Side-chain swaps in a minibinder designed against the RhsD element protein

The target is the RhsD element protein from Enterobacteriaceae, possibly a single domain of it.

Target sequence: MKTRYEYNAAGDLTAVITPDGNRSETQYDAWGKAVSTTQGGLTRSMEYDAAGRVISLTNENGSHSDFSYDALDRLVQQGGFDGRTQRYHYDLTGKTHAE

Starting minibinder sequence: PPGETPEERREREYRARRPGFVLSMVRAQRLLNRARRSSDPAERAELRRQARAILARLEANLDAAFPPGSDGQDLAQMFLDVLAHAAR

All structures and binding effects described here are predicted by computation, not measured in a laboratory.

The first mutant combines p.Arg36Ser and p.Arg37Glu in helix 1 of the binder, and its predicted binding is much weaker than that of the starting design. The arginines only graze the target, at Lys33 and Ala51 respectively, yet the mutant has no reliable pose. Such light contacts do not explain the loss, although the pair's change from positive to negative charge may matter. The starting design remains the incumbent.

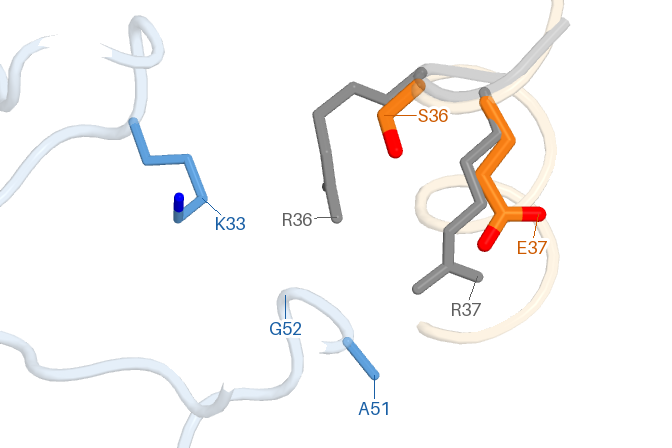
The swaps p.Arg36Ser and p.Arg37Glu near target Lys33, Ala51 and Gly52, with old side chains in gray, new ones in orange and target residues in blue. Only one of the repeated predictions is pictured each time, with dashes for its possible hydrogen bonds; the text goes by what most predictions agree on, which may be fewer bonds.

Pairing p.Gln29Ser in helix 1 with p.Asp71Gln in helix 3 is predicted to destabilize the complex severely. Binder Gln29 rests against target Arg53 and forms hydrogen bonds to target Tyr69 and the backbone of target Val54, partners that serine may be too short to reach. The other swap removes a negative charge from beside target Asp82, which would ordinarily relieve repulsion. With no dependable pose, the effects cannot be separated, and neither swap is kept.

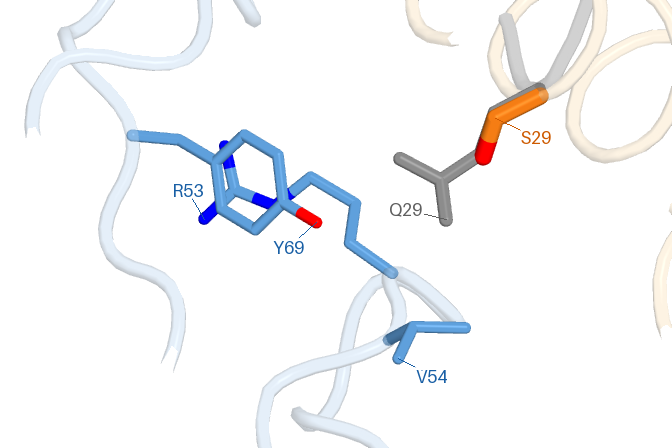
The swap p.Gln29Ser on the earlier pose, with target Arg53, Val54 and Tyr69.

With p.Gln29Leu and p.Gln77Glu, the modelled interaction gets stronger. Leucine gives up the glutamine's hydrogen bonds but lies against target Arg53 and Val54, where the nonpolar stem of the arginine and the valine could suit it. Position 77, in helix 3, has no lasting contact before or after. The pose shifts, bringing binder Arg15, Leu23 and Val26 against target Gln86, Asp73 and Arg53, respectively, while binder Leu75 leaves target Ser65 and Phe67. The gain may owe as much to this repositioning as to either side chain. Both swaps pass into the new incumbent.

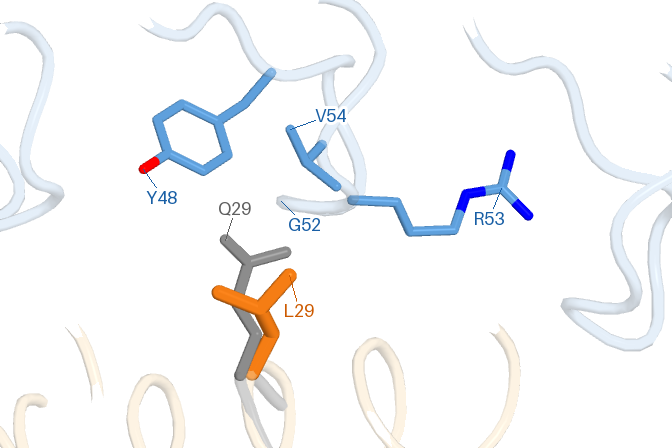
The swap p.Gln29Leu in the new pose, with target Tyr48, Gly52, Arg53 and Val54.

The mutant carrying p.Phe66Lys and p.Leu75Thr underperforms the incumbent in silico by a wide margin. Position 66, in a binder loop, has no steady target contact with either side chain. Leu75, in binder helix 3, covers target Leu57, Thr58, Asn59 and Phe81. In a shifted pose, the smaller threonine retains Phe81 and forms hydrogen bonds to its backbone and to target Ser65, but loses the rest. The new polar contacts may be poor compensation for nonpolar coverage, and the mutant is set aside.

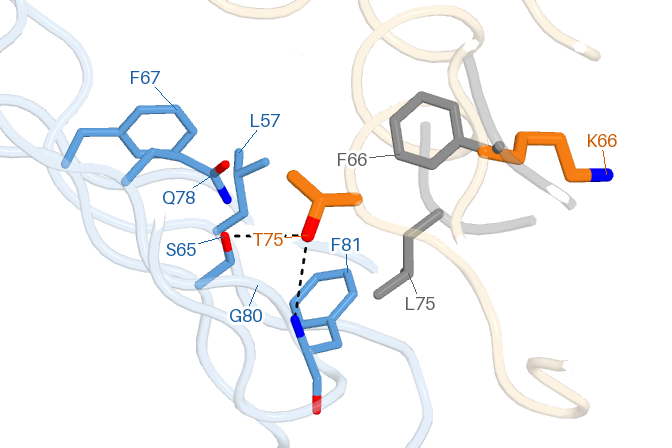
The swaps p.Leu75Thr and p.Phe66Lys in the new pose, with target Leu57, Ser65, Phe67 and Phe81 among the residues drawn.

Predicted binding is far weaker after p.Ala64Leu in helix 2 and p.Glu77Gln in helix 3. Neither position touches the target consistently in the incumbent, so contacts do not account for the failure to find a credible pose. Extra bulk at 64 or the lost charge at 77 could act through the binder's own fold. The incumbent keeps Ala64 and Glu77.

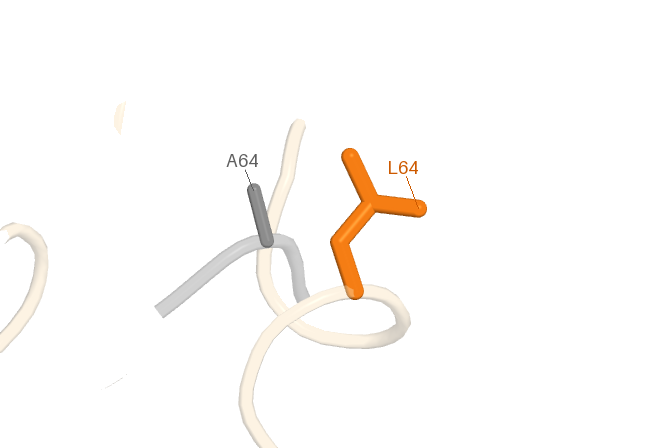
The swap p.Ala64Leu, with no target residue close enough to be drawn.

Introducing p.Val26Ile and p.Asn33Tyr into helix 1 makes the modelled interaction much weaker. Binder Val26 sits among target Arg53, Tyr69 and Asp73, while binder Asn33 just brushes target Lys33, Ala51 and Gly52. Both replacements are larger and could crowd the helix against these target loops. That remains an inference, since the mutant cannot be placed with confidence, and the incumbent stands.

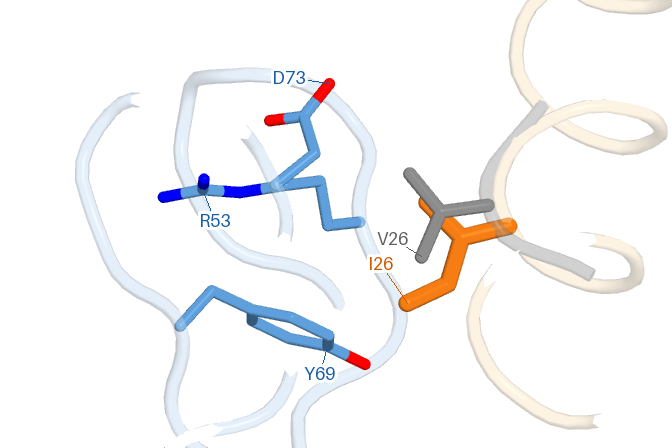
The swap p.Val26Ile on the earlier pose, with target Arg53, Tyr69 and Asp73.

Together, p.Val22Glu and p.Leu75Ile are predicted to destabilize the complex greatly. Val22, in binder helix 1, lies against target Tyr69 and Leu75, a largely nonpolar setting that is likely to resist a charge. The mutant adopts a different pose, in which its Glu22 forms a salt bridge with target Arg44 and touches target Leu57 and Phe81. Binder Ile75 moves away from that pair to a patch including target Thr37, Leu42 and Glu60. The salt bridge thus belongs to a less favorable arrangement, and both swaps are dropped.

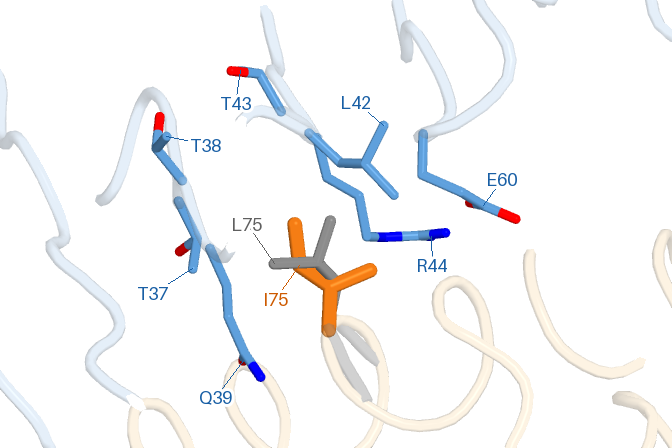
The swap p.Leu75Ile in the new pose, with target Thr37, Gln39, Leu42, Arg44 and Glu60 among the residues drawn.

A mutant with p.Arg15Asp and p.Leu23Val, both in helix 1, underperforms badly in silico. Binder Arg15 leans on target Gln86 and has a backbone hydrogen bond with target Tyr88, while binder Leu23 meets target Asp73. Both side chains become shorter and one reverses its charge, so lost reach is a plausible cause. No trustworthy pose emerges to confirm this, and the incumbent is unchanged.

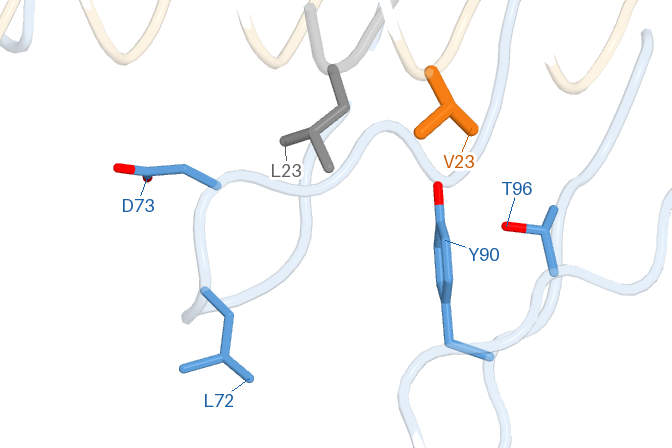
The swap p.Leu23Val, with target Leu72, Asp73, Tyr90 and Thr96.

Combining p.Arg15Leu with p.Arg36Val leaves predicted binding much weaker, again without a reliable pose. Besides the contact of binder Arg15 with target Gln86, this puts at risk the hydrogen bond from binder Arg36 to the backbone of target Gly32, which a valine side chain cannot make. Long, polar side chains may be needed toward both ends of this face of helix 1, though neither arginine is tested alone. Both are retained.

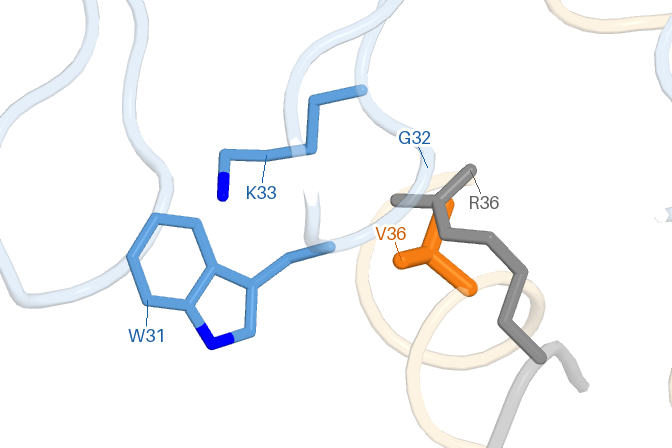
The swap p.Arg36Val, with target Trp31, Gly32 and Lys33.

The helix 3 swaps p.Leu75Met and p.His85Leu are predicted to stabilize the complex. Methionine keeps target Asn59 and Phe81 and exchanges target Leu57 and Thr58 for Ser63 and His64, perhaps because its unbranched chain adapts readily to the surface. Leucine at 85 retains target Leu13, a natural nonpolar partner, while losing the histidine's contacts with target Tyr5 and Val16. Binder Arg18 and Phe66 also come against target Phe81, as binder Asp71 leaves it. The swaps share the credit, and this mutant becomes the incumbent.

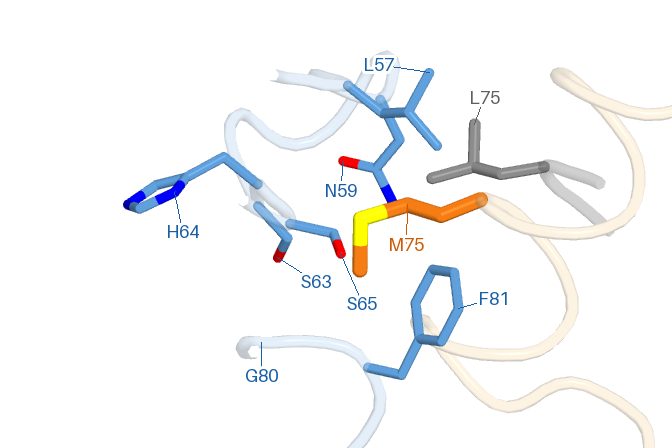
The swap p.Leu75Met, with target Leu57, Asn59, Ser63, His64 and Phe81 among the residues drawn.

When p.Asp63Glu in helix 2 accompanies p.Ala86Leu in helix 3, the modelled interaction gets far weaker. Neither position has a persistent target contact in either design. Elsewhere, binder Asp81 gains a salt bridge with target Arg44, while binder Arg15 and Arg18 lose target Arg84 and Phe81, respectively. These indirect changes offer no clear explanation for so large a decline, and neither swap is carried forward.

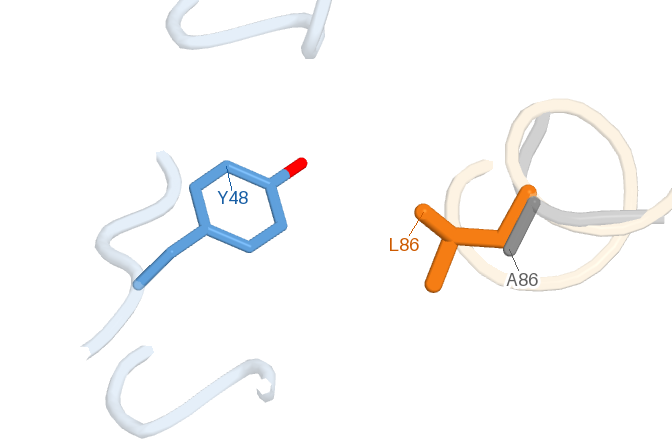
The swap p.Ala86Leu in the new pose, with target Tyr48.

The mutant bearing p.Val22Gln and p.Leu23Glu in helix 1 underperforms in silico. In the incumbent, binder Val22 touches target Phe81, and binder Leu23 lies on target Leu75 and Tyr88. The pose shifts, the glutamine meets target Gln86 instead, and the glutamate finds no steady partner. Binder Pro19 also loses target Tyr88. As with the earlier glutamate at 22, polar side chains seem ill suited to this aromatic and aliphatic surface, so the incumbent stays.

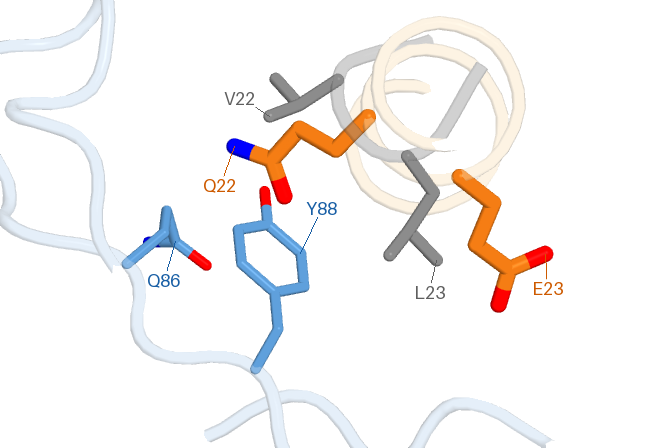
The swaps p.Val22Gln and p.Leu23Glu in the new pose, with target Gln86 and Tyr88.

For p.Leu29Gln with p.Asp74Asn, predicted binding is stronger. The restored glutamine keeps the leucine's contacts with target Arg53 and Val54 and adds a hydrogen bond to the backbone of target Gly52. In helix 3, the asparagine only skims target Arg44, giving up the aspartate's salt bridge to it and a hydrogen bond to target Asn59, but also ending a like-charge approach to target Glu60. Binder Arg15 likewise moves clear of target Arg84, and binder Arg36 regains its hydrogen bond to the backbone of target Gly32. Less repulsion and better backbone bonding may both contribute. The mutant takes over as the incumbent with both swaps.

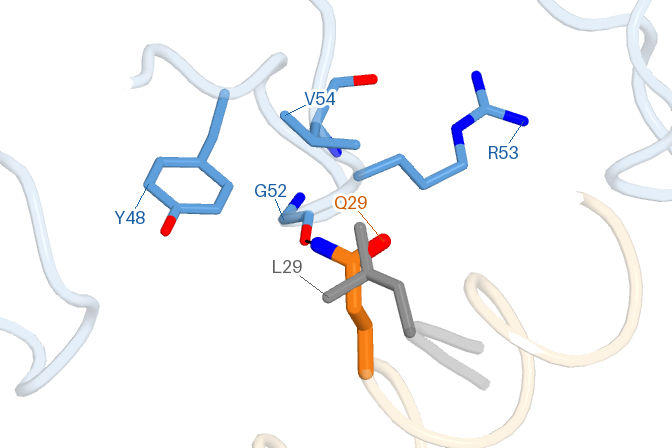
The swap p.Leu29Gln, with target Tyr48, Gly52, Arg53 and Val54.

The pair p.Arg30Leu and p.Phe79Arg is predicted to destabilize the complex sharply. Arg30, in binder helix 1, forms a salt bridge with target Asp73, despite lying near the positive target Arg53, and leucine cannot preserve that bridge. Phe79, in binder helix 3, nestles among target Met46, Tyr48, Val54 and Leu57, a hydrophobic patch where arginine would probably be costly to bury. Either change could explain the absence of a convincing pose, and both are discarded.

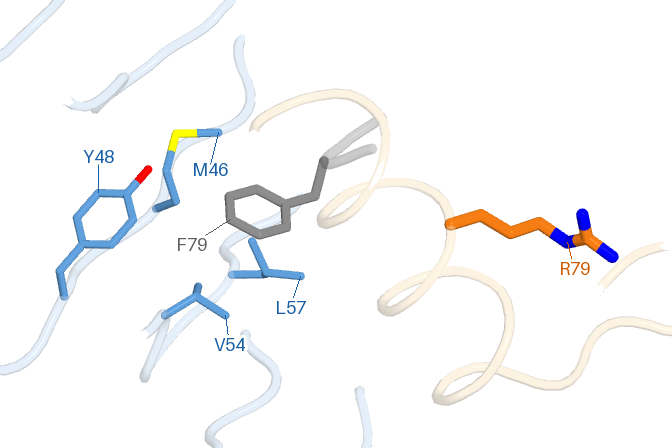
The swap p.Phe79Arg on the earlier pose, with target Met46, Tyr48, Val54 and Leu57.

With p.Gln29Leu and p.Met75Leu, the modelled interaction gets much weaker. Leucine at 29 still touches target Arg53 and Val54 but cannot bond to the backbone of target Gly52. Leucine at 75 holds target Leu57, Asn59 and Phe81 but misses target Arg44 and Thr58, which the methionine now reaches. Binder Arg18 also loses its hydrogen bond to target Gln78. Both leucines were present in an earlier improved design, so their value appears to depend on the surrounding sequence and pose. The incumbent keeps Gln29 and Met75.

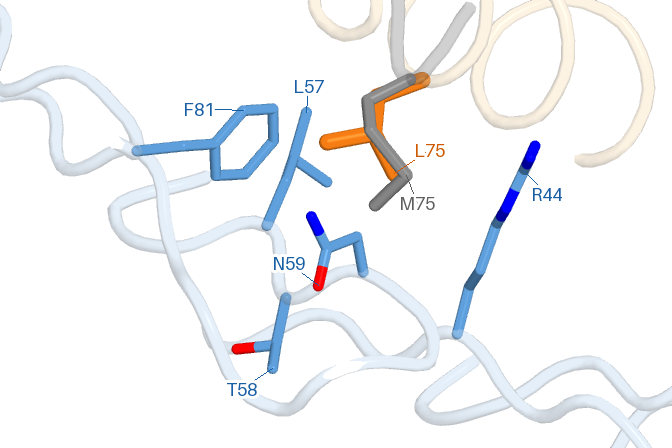
The swap p.Met75Leu, with target Arg44, Leu57, Thr58, Asn59 and Phe81.

Predicted binding is weaker with p.Val26Asn in helix 1 and p.Gly72Met in helix 3. The asparagine stays against target Arg53 and forms hydrogen bonds to target Tyr69 and the backbone of target Val54, but loses the valine's contact with target Asp73. The methionine settles onto target Phe81, which the glycine scarcely reaches. Meanwhile, binder Gln29 loses its hold on target Gly52, Arg53 and Val54, suggesting that the new contacts come at the expense of more useful ones. Neither swap is adopted.

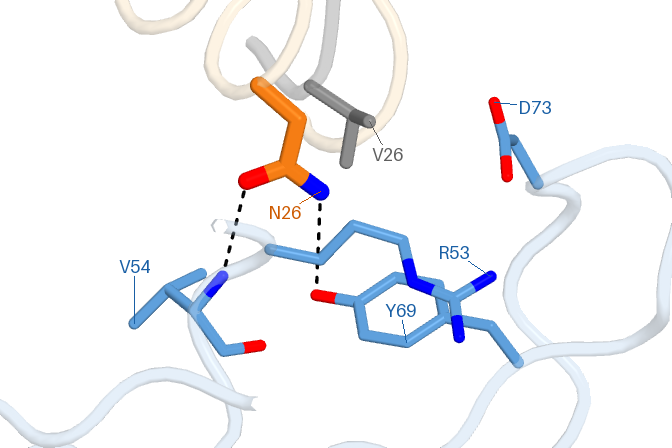
The swap p.Val26Asn, with target Arg53, Val54, Tyr69 and Asp73.

The best design overall is the incumbent formed by p.Leu29Gln and p.Asp74Asn. It differs from the start by p.Asp74Asn, p.Leu75Met, p.Gln77Glu and p.His85Leu, all in helix 3, since position 29 has returned to glutamine. Its interface is modelled with confidence, and its predicted binding is far stronger than that of the starting design.

Final minibinder sequence: PPGETPEERREREYRARRPGFVLSMVRAQRLLNRARRSSDPAERAELRRQARAILARLEANLDAAFPPGSDGQNMAEMFLDVLALAAR

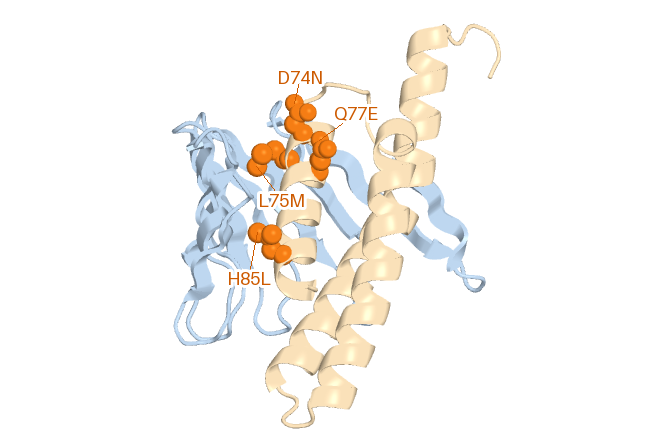
The whole final complex, with the target in pale blue, the binder in pale orange and the side chains that differ from the start as orange spheres.

Because every mutant carries two swaps, the preferences at single positions are inferences. Along binder helix 3, the predictions favor nonpolar side chains: a flexible methionine at 75 reaching from target Arg44 across Leu57 to Phe81, and phenylalanine at 79 on target Met46, Tyr48, Val54 and Leu57. Binder Met78 and Val82 extend this face to target Thr37, and binder Leu85 meets target Leu13. Neutral asparagine at 74 and glutamate at 77 accompany the improvements, though neither has substantial target contact.

Along binder helix 1, the predictions favor nonpolar residues at 22 and 23 and a compact valine at 26, facing the region of target Tyr69, Asp73 and Leu75. Longer polar side chains flank them: binder Arg15 on target Gln86, Arg18 bonded to target Gln78, Arg30 paired with target Asp73, and Gln29 and Arg36 bonded to the backbone of target Gly52 and Gly32, respectively. The predictions argue against replacing the arginines at 15, 30 and 36, placing charged or polar groups at 22, 23 or 79, and using threonine or isoleucine at 75. They also caution against added bulk at 26, 33, 64 or 86, and against accepting a new hydrogen bond or salt bridge at the price of established packing.